# Residue replacements in a nanobody against a YbaB/EbfC family protein

The target is a YbaB/EbfC family nucleoid-associated protein from Spirochaetota.

Target sequence: MFDLKKILEQANKIKAKSEQLKQTLSTIEIEGKAGGDFIIIKGLASGNITSVTISDELWNLKDKEMMQAMILGAVNNFLATQKEKIEELSREQMGDLDIPDIFNSFIK

Starting nanobody, numbered sequentially: EVQLQASGGGLVQPGGSLRLSCAASGIDLDVTIMSWYRQAPGKQREVVATISSRGRTKYQDSVEGRFTISRDMAKNTVYLQMNSLKPEDTAVYFCNARLFFGDSDDYWGQGTQVTVSS

Folding the sequences together gives this model.
Amino acid sequence: MFDLKKILEQANKIKAKSEQLKQTLSTIEIEGKAGGDFIIIKGLASGNITSVTISDELWNLKDKEMMQAMILGAVNNFLATQKEKIEELSREQMGDLDIPDIFNSFIK
Amino acid sequence: EVQLQASGGGLVQPGGSLRLSCAASGIDLDVTIMSWYRQAPGKQREVVATISSRGRTKYQDSVEGRFTISRDMAKNTVYLQMNSLKPEDTAVYFCNARLFFGDSDDYWGQGTQVTVSS
């Protein structure tokens, strides 16, 4: 027997938890770095980048290919840090469930 | 593991010369920026010379023309040739490595003392 009310209650619960996670991630500052302080990328765990800092020492070397490689390293470090934070908070708010996997399974 | 072994410091008269060496292990100079820093008593640590992974060099104004940073890729070693030394060059000298990748801080060798005194 189909129970529309019970289905809607579960969907609303999942949506509310997902919105709480997104709001929490938007309050958390993270950074990604390469070469110590040579490149620092700051942003929110929700994904907004707020600043990019390039040291004068790196800038003054005038080496475009090295600059590109170090920026790439800092971006990847930022993305790894973001992934770790999302996994940590998903575990805390959803127990052992992964919110992105639940949404992907339900939507697709 | 990254290790930097700096050596070659000592006591020298004004106008003299020294060559510092920094032997690196656990890193590849092709993806590393190497620098020499120095710290005089009561002063902040400052960059003296830097060499990029492609061999481009940059010097602090006060040492340009007197100091030369170089490297030997086969020995994975960075050098600082210090000529026309002055008493104000007296400091502990450190080598530093910055990798292109990762979340790690930069890496530091132990300091080597350079003293310029008559």

All structures and effects on binding reported here come from computation, not from experiment.

## R56Y

The first trial replaces R56 in the binder's CDR2, which lies against target K62 and D63 and hydrogen-bonds to the K62 backbone. According to the model, R56Y likely has little effect on binding, so the starting design remains the reference, the best design so far. Tyrosine loses the hydrogen bond but still touches both residues, suggesting that the bond is dispensable.

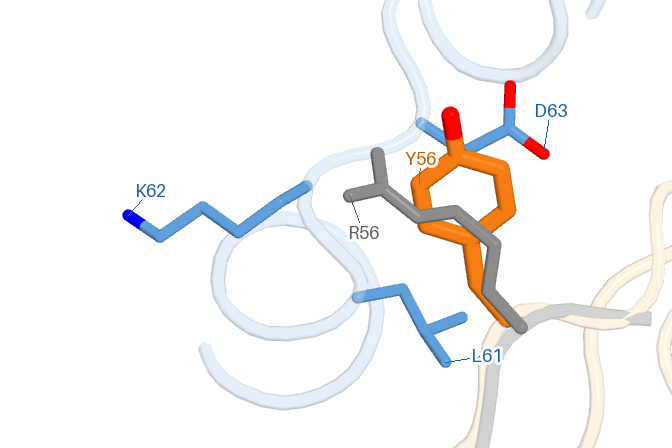
R56Y beside target L61, K62 and D63, with the old side chain gray, the new one orange and target residues blue. These views use one predicted model apiece and draw its polar contacts as dashes; only those that persist from model to model count as bonds in the text.

## S53H

Binder S53, also in CDR2, only grazes target M66. In predicted terms, S53H makes no real difference to binding and is not kept. Histidine likewise only brushes M66. Binder I33 loses contact with target F38 and L61, and binder S52 loses its hydrogen bond to target D63, without evident cost.

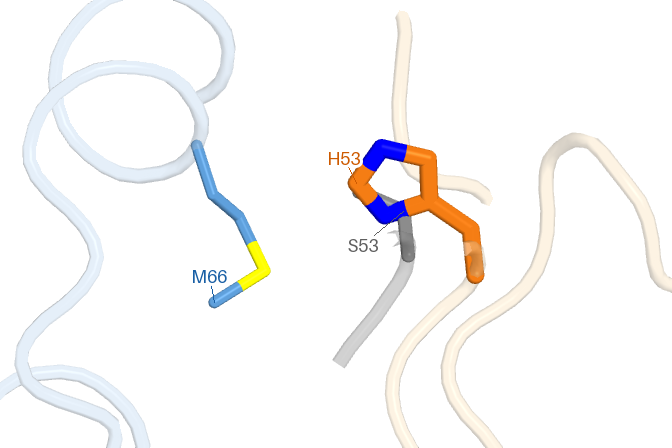
S53H near target M66.

## R98D

R98, in the binder's CDR3, rests on target G35 and F38, hydrogen-bonds to the G35 backbone and forms a salt bridge with D37. Relative to the reference, R98D is predicted to be weaker. The variant has no reliable modelled placement. Aspartate is much shorter than arginine, and its negative charge would probably be unwelcome near target D37.

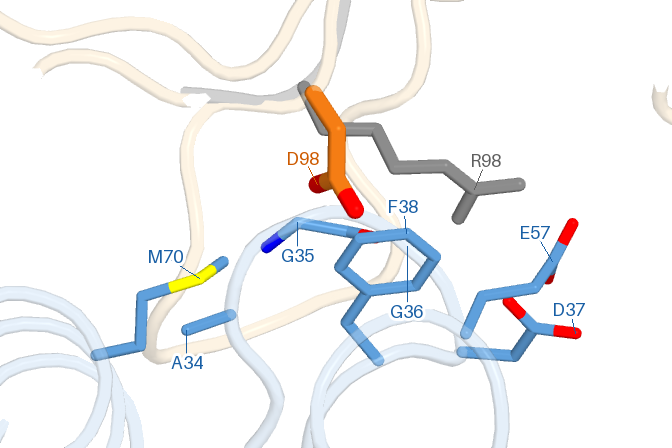
R98D laid onto the reference pose, with target A34 to F38, E57 and M70.

## R98K

This replacement keeps a positive charge where binder R98 engages the target's G35 to F38 loop. The R98K form is expected to hold the target less tightly. Its position on the target is again uncertain. Charge alone appears insufficient, perhaps because lysine lacks the reach and the flat guanidinium group that let arginine bond to backbone and carboxylate together.

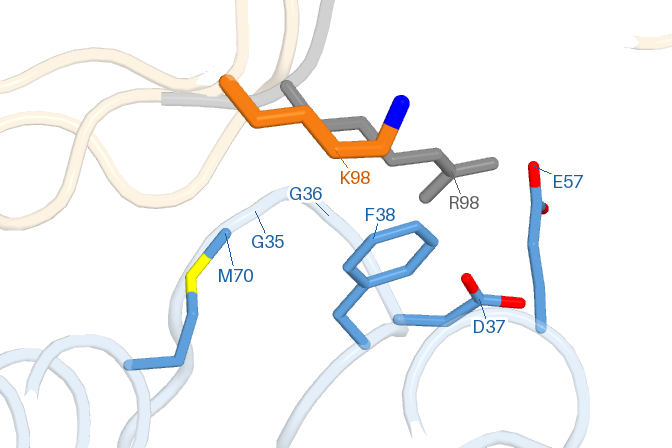
R98K with target G35 to F38, E57 and M70.

## R98F

Phenylalanine puts an aromatic ring where binder R98 touches target G35, D37 and F38. R98F amounts to a predicted downgrade in binding. The model finds no convincing arrangement for the complex. A ring could in principle pack against F38, but it cannot supply arginine's hydrogen bond or salt bridge.

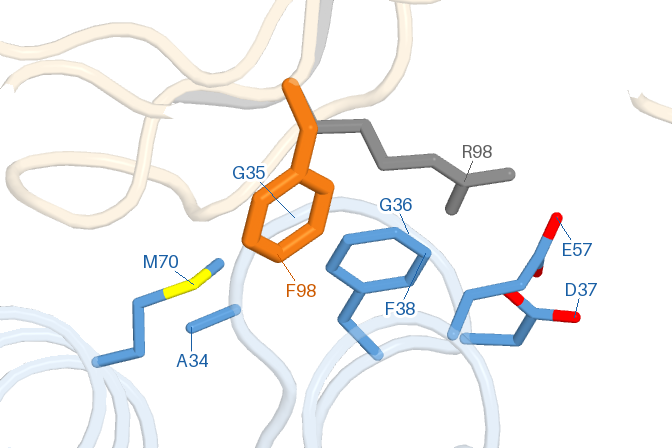
R98F superimposed on the reference pose, with target A34 to F38, E57 and M70.

## R56Q

Glutamine offers a neutral polar group in place of binder R56, which contacts target K62 and D63. The model indicates that R56Q likely leaves binding about the same, and the reference stands. Q56 touches only D63, and the backbone hydrogen bond between binder L99 and target G35 disappears. Together with R56Y, this suggests that position 56 needs no positive charge in the starting design.

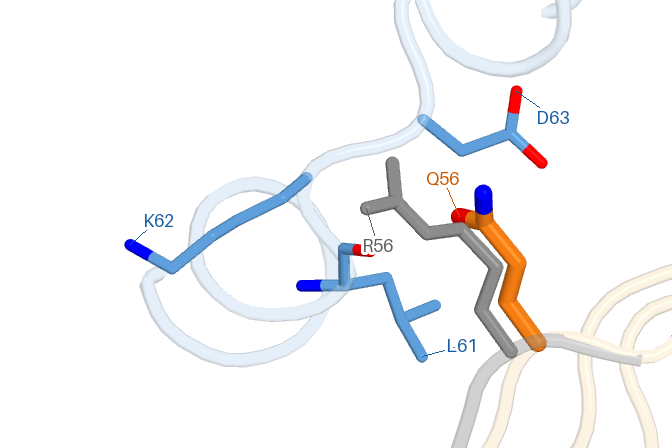
R56Q beside target L61, K62 and D63.

## R54M

Binder R54, in CDR2, lies against target D63 and forms a salt bridge with E65. On the computed evidence, R54M is a loss for binding. The variant cannot be placed with confidence. Methionine is long and flexible but uncharged, so the likely cause is the missing positive partner for this acidic patch.

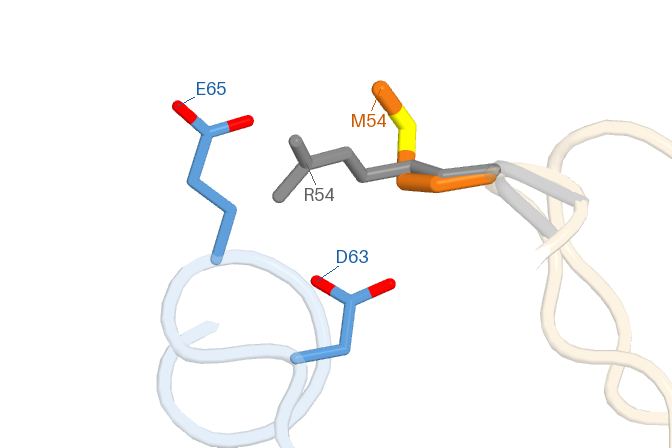
R54M laid onto the reference pose, with target D63 and E65.

## R98Y

Tyrosine brings both a ring and a hydroxyl to the site where binder R98 meets target G35, D37 and F38. Against the reference, predicted binding of R98Y is weaker. No dependable binding geometry emerges. Since acidic, basic and aromatic substitutes all fall short, the site probably depends on arginine's particular combination of length, charge and hydrogen bonding.

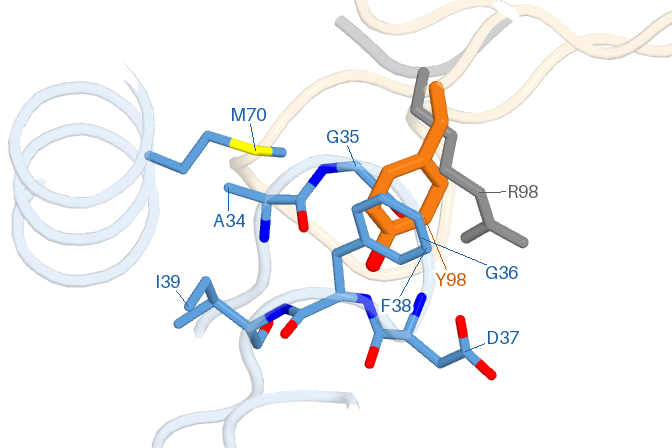
R98Y superimposed on the reference pose, with target A34 to I39 and M70.

## S52W

Binder S52, in CDR2, hydrogen-bonds to target D63 and touches M66. The S52W form is predicted to grip the target more tightly and becomes the reference. Tryptophan retains a hydrogen bond to D63 while packing against target L61, D63 and M66. Its large indole probably covers nonpolar surface that serine cannot reach.

The surrounding contacts also shift. Binder R56 trades target K62 for a salt bridge with D63, and binder Y37 packs against target E57. Target L61 gains contact with binder K58 but loses it with binder I33.

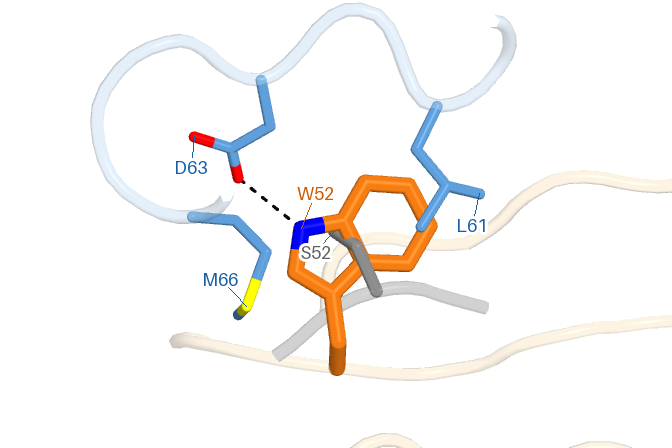
S52W with target L61, D63 and M66.

## S53I

With W52 in place, isoleucine replaces binder S53, which has only a glancing contact with target M66. S53I represents a large downgrade in predicted binding. The model gives no trustworthy pose. Histidine was tolerated here in the starting design, so size alone is an unlikely cause; isoleucine's branching next to the backbone may instead disturb CDR2.

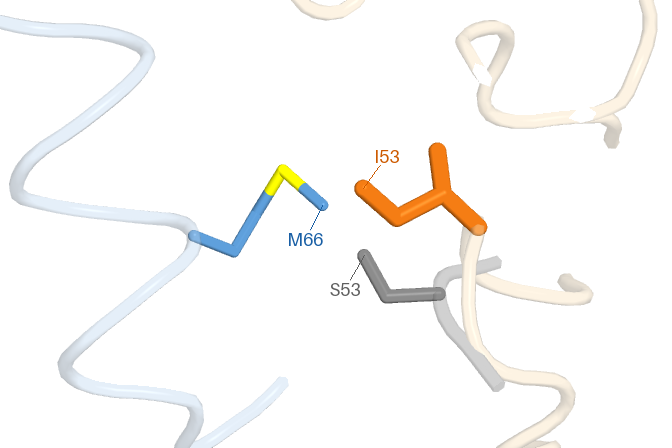
S53I laid onto the reference pose, near target M66.

## S104G

In the reference, binder S104 in CDR3 touches target K33 and makes a backbone-to-backbone hydrogen bond with G36. By the model's account, S104G likely enhances binding, and it is carried forward with S52W.

Glycine keeps the bond to G36. Binder D105 gains a salt bridge with target K33, and the backbone of binder G102 gains a hydrogen bond to target N77, while binder R98 loses a salt bridge it had with target E57. Removing the side chain plausibly gives the loop room and flexibility to settle against the target.

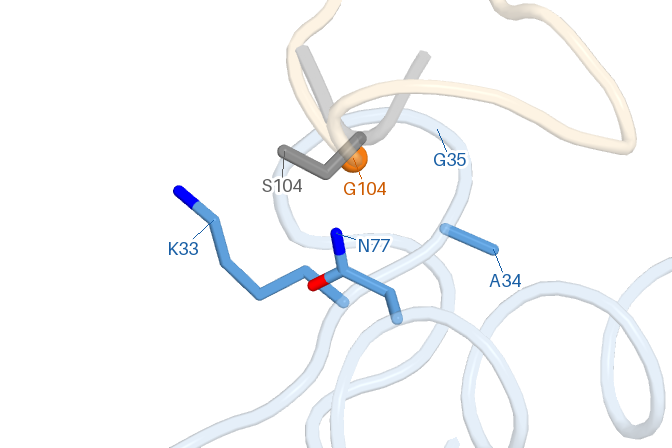
S104G with target K33, A34, G35 and N77.

## L99P

Binder L99, in CDR3, now makes only marginal contact with target A34, G35 and M70. Judged by the prediction, L99P is a gain for binding, and it joins the reference. P99 forms a backbone hydrogen bond with target G35, as L99 did in the starting design, and binder I33 regains target L61. Proline has no backbone NH, so its carbonyl must be the acceptor. The ring may hold the loop in a shape that suits this bond.

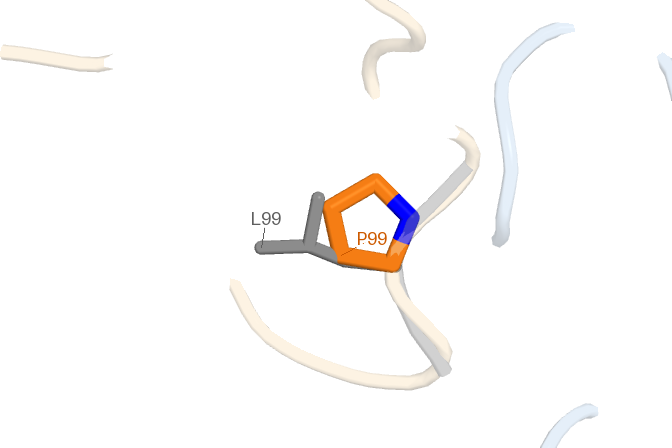
L99P, with no target residue close enough to be drawn.

## D105E

Binder D105, in CDR3, forms a salt bridge with target K33. Compared with the reference, D105E is about equivalent in predicted binding and is not adopted. Glutamate makes the same bridge, the flexible lysine presumably accommodating the extra length.

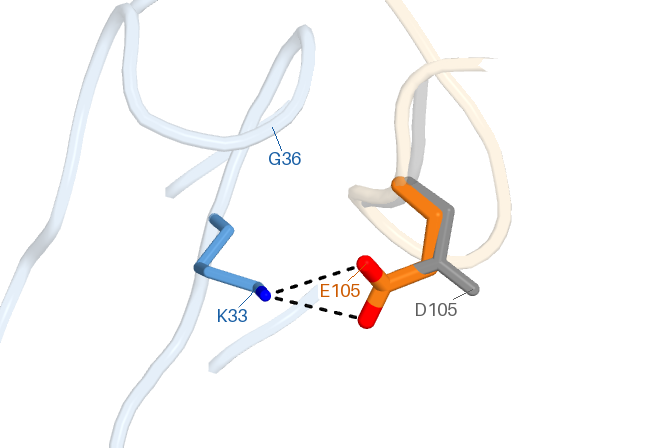
D105E with target K33 and G36.

## W52L

Leucine replaces binder W52, which packs against target L61, D63 and M66 and hydrogen-bonds to D63. The W52L form is modelled as holding the target less tightly, so tryptophan stays.

Leucine touches the same residues but cannot make the hydrogen bond. Contacts also lapse between binder I33 and target L61, binder K58 and target N60, and binder F101 and target A69. Serine offers the bond without bulk and leucine some bulk without the bond, so tryptophan's advantage probably lies in providing both.

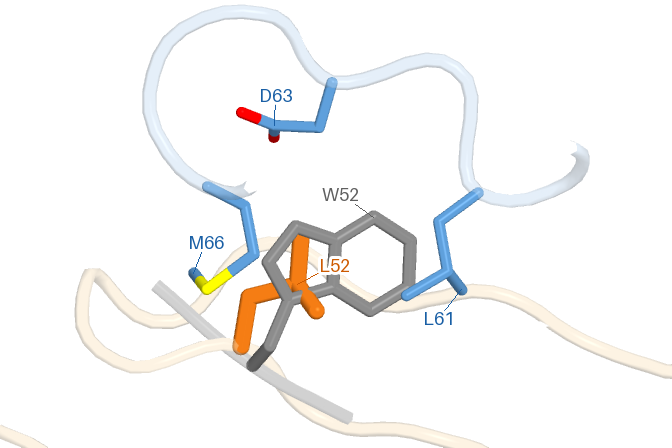
W52L with target L61, D63 and M66.

## I33Y

Binder I33, in CDR1, sits against a hydrophobic patch formed by target F38, L61, M66 and M70. I33Y counts as a downgrade in predicted binding and is set aside.

Tyrosine keeps F38, L61 and M66, leaves M70, and reaches target E57 with a hydrogen bond. Binder F101 also picks up target L72. However, binder Y37 loses its hydrogen bond to target E57, binder V47 loses contact with that residue, and binder T50 separates from target L61. The larger ring seems to make its new contacts at its neighbors' expense.

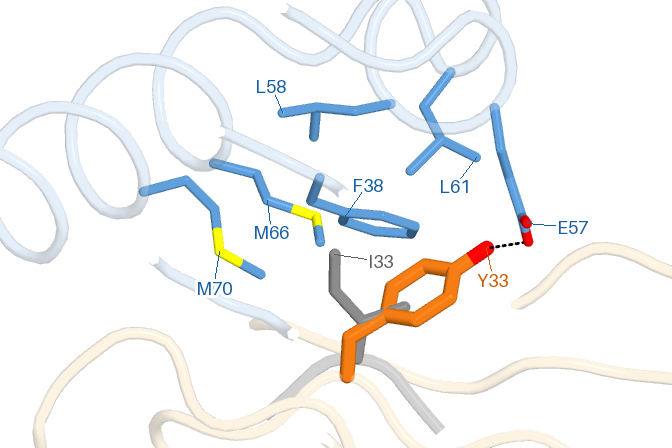
I33Y with target F38, E57, L58, L61, M66 and M70.

## S53I with S52W/L99P/S104G

Isoleucine is tried again at binder position 53, where serine now has no stable contact with the target. The model suggests that S53I likely diminishes binding sharply, and the reference is unchanged.

I53 packs against target M66, binder W52 reaches target F38 and L58, and binder R54 gains a salt bridge with target D63. Meanwhile, binder I33 loses target L61, binder Y37 its hydrogen bond to target E57, and binder V47 its packing on that residue. The rearrangement fits a disturbed CDR2, although these contacts do not explain the size of the drop.

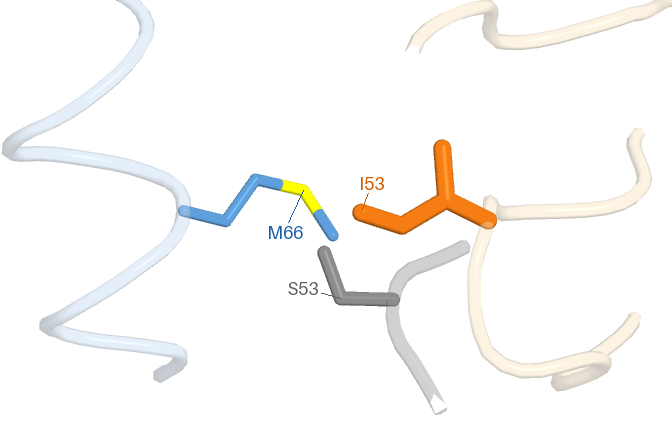
S53I near target M66.

## D103E

Binder D103, in CDR3, hydrogen-bonds to target N77 through its backbone. On the model's evidence, D103E is essentially neutral for binding and is not retained. E103 keeps the bond, as expected for an interaction that does not involve the side chain.

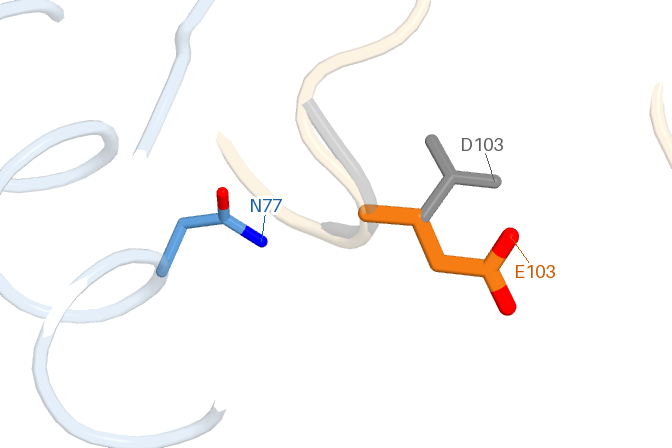
D103E near target N77.

## Best design

The best design carries S52W/L99P/S104G. Its predicted binding is far better than that of the starting nanobody, and its interface is modelled with confidence.

Final sequence: EVQLQASGGGLVQPGGSLRLSCAASGIDLDVTIMSWYRQAPGKQREVVATIWSRGRTKYQDSVEGRFTISRDMAKNTVYLQMNSLKPEDTAVYFCNARPFFGDGDDYWGQGTQVTVSS

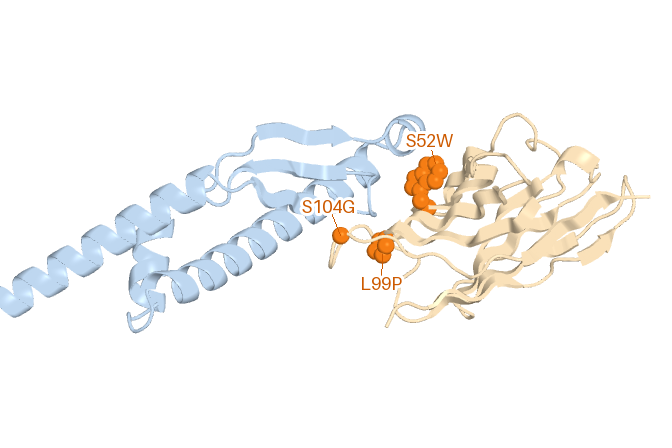
The whole final complex, with the target pale blue, the binder pale orange and the side chains that differ from the start as orange spheres.

## What the predictions favor

The predictions favor nonpolar packing on target F38, L61, M66, A69 and M70, supplied by binder I33, T50, W52, F100 and F101. Position 33 does better with compact isoleucine than with tyrosine. Position 52 does best with tryptophan, which combines broad packing with a hydrogen bond to target D63.

Around this patch, the model prefers arginine at binder position 98, facing target G35 and D37, and at position 54, facing target E65. Every tested replacement of either lowers predicted binding. The contacts of binder Y37 and V47 with target E57 also appear worth preserving, though neither binder residue was varied.

In CDR3, the preferred residues are proline at 99 and glycine at 104, whose backbones bond to target G35 and G36. Either acidic residue serves at binder position 105, opposite target K33, and at 103, where the backbone meets target N77. Position 56 tolerates tyrosine or glutamine, at least in the starting design.

The predictions argue against removing R54 or R98, exchanging W52 for a smaller, purely nonpolar residue, and crowding position 33. They argue most strongly against isoleucine at position 53, even though the serine it replaces scarcely meets the target.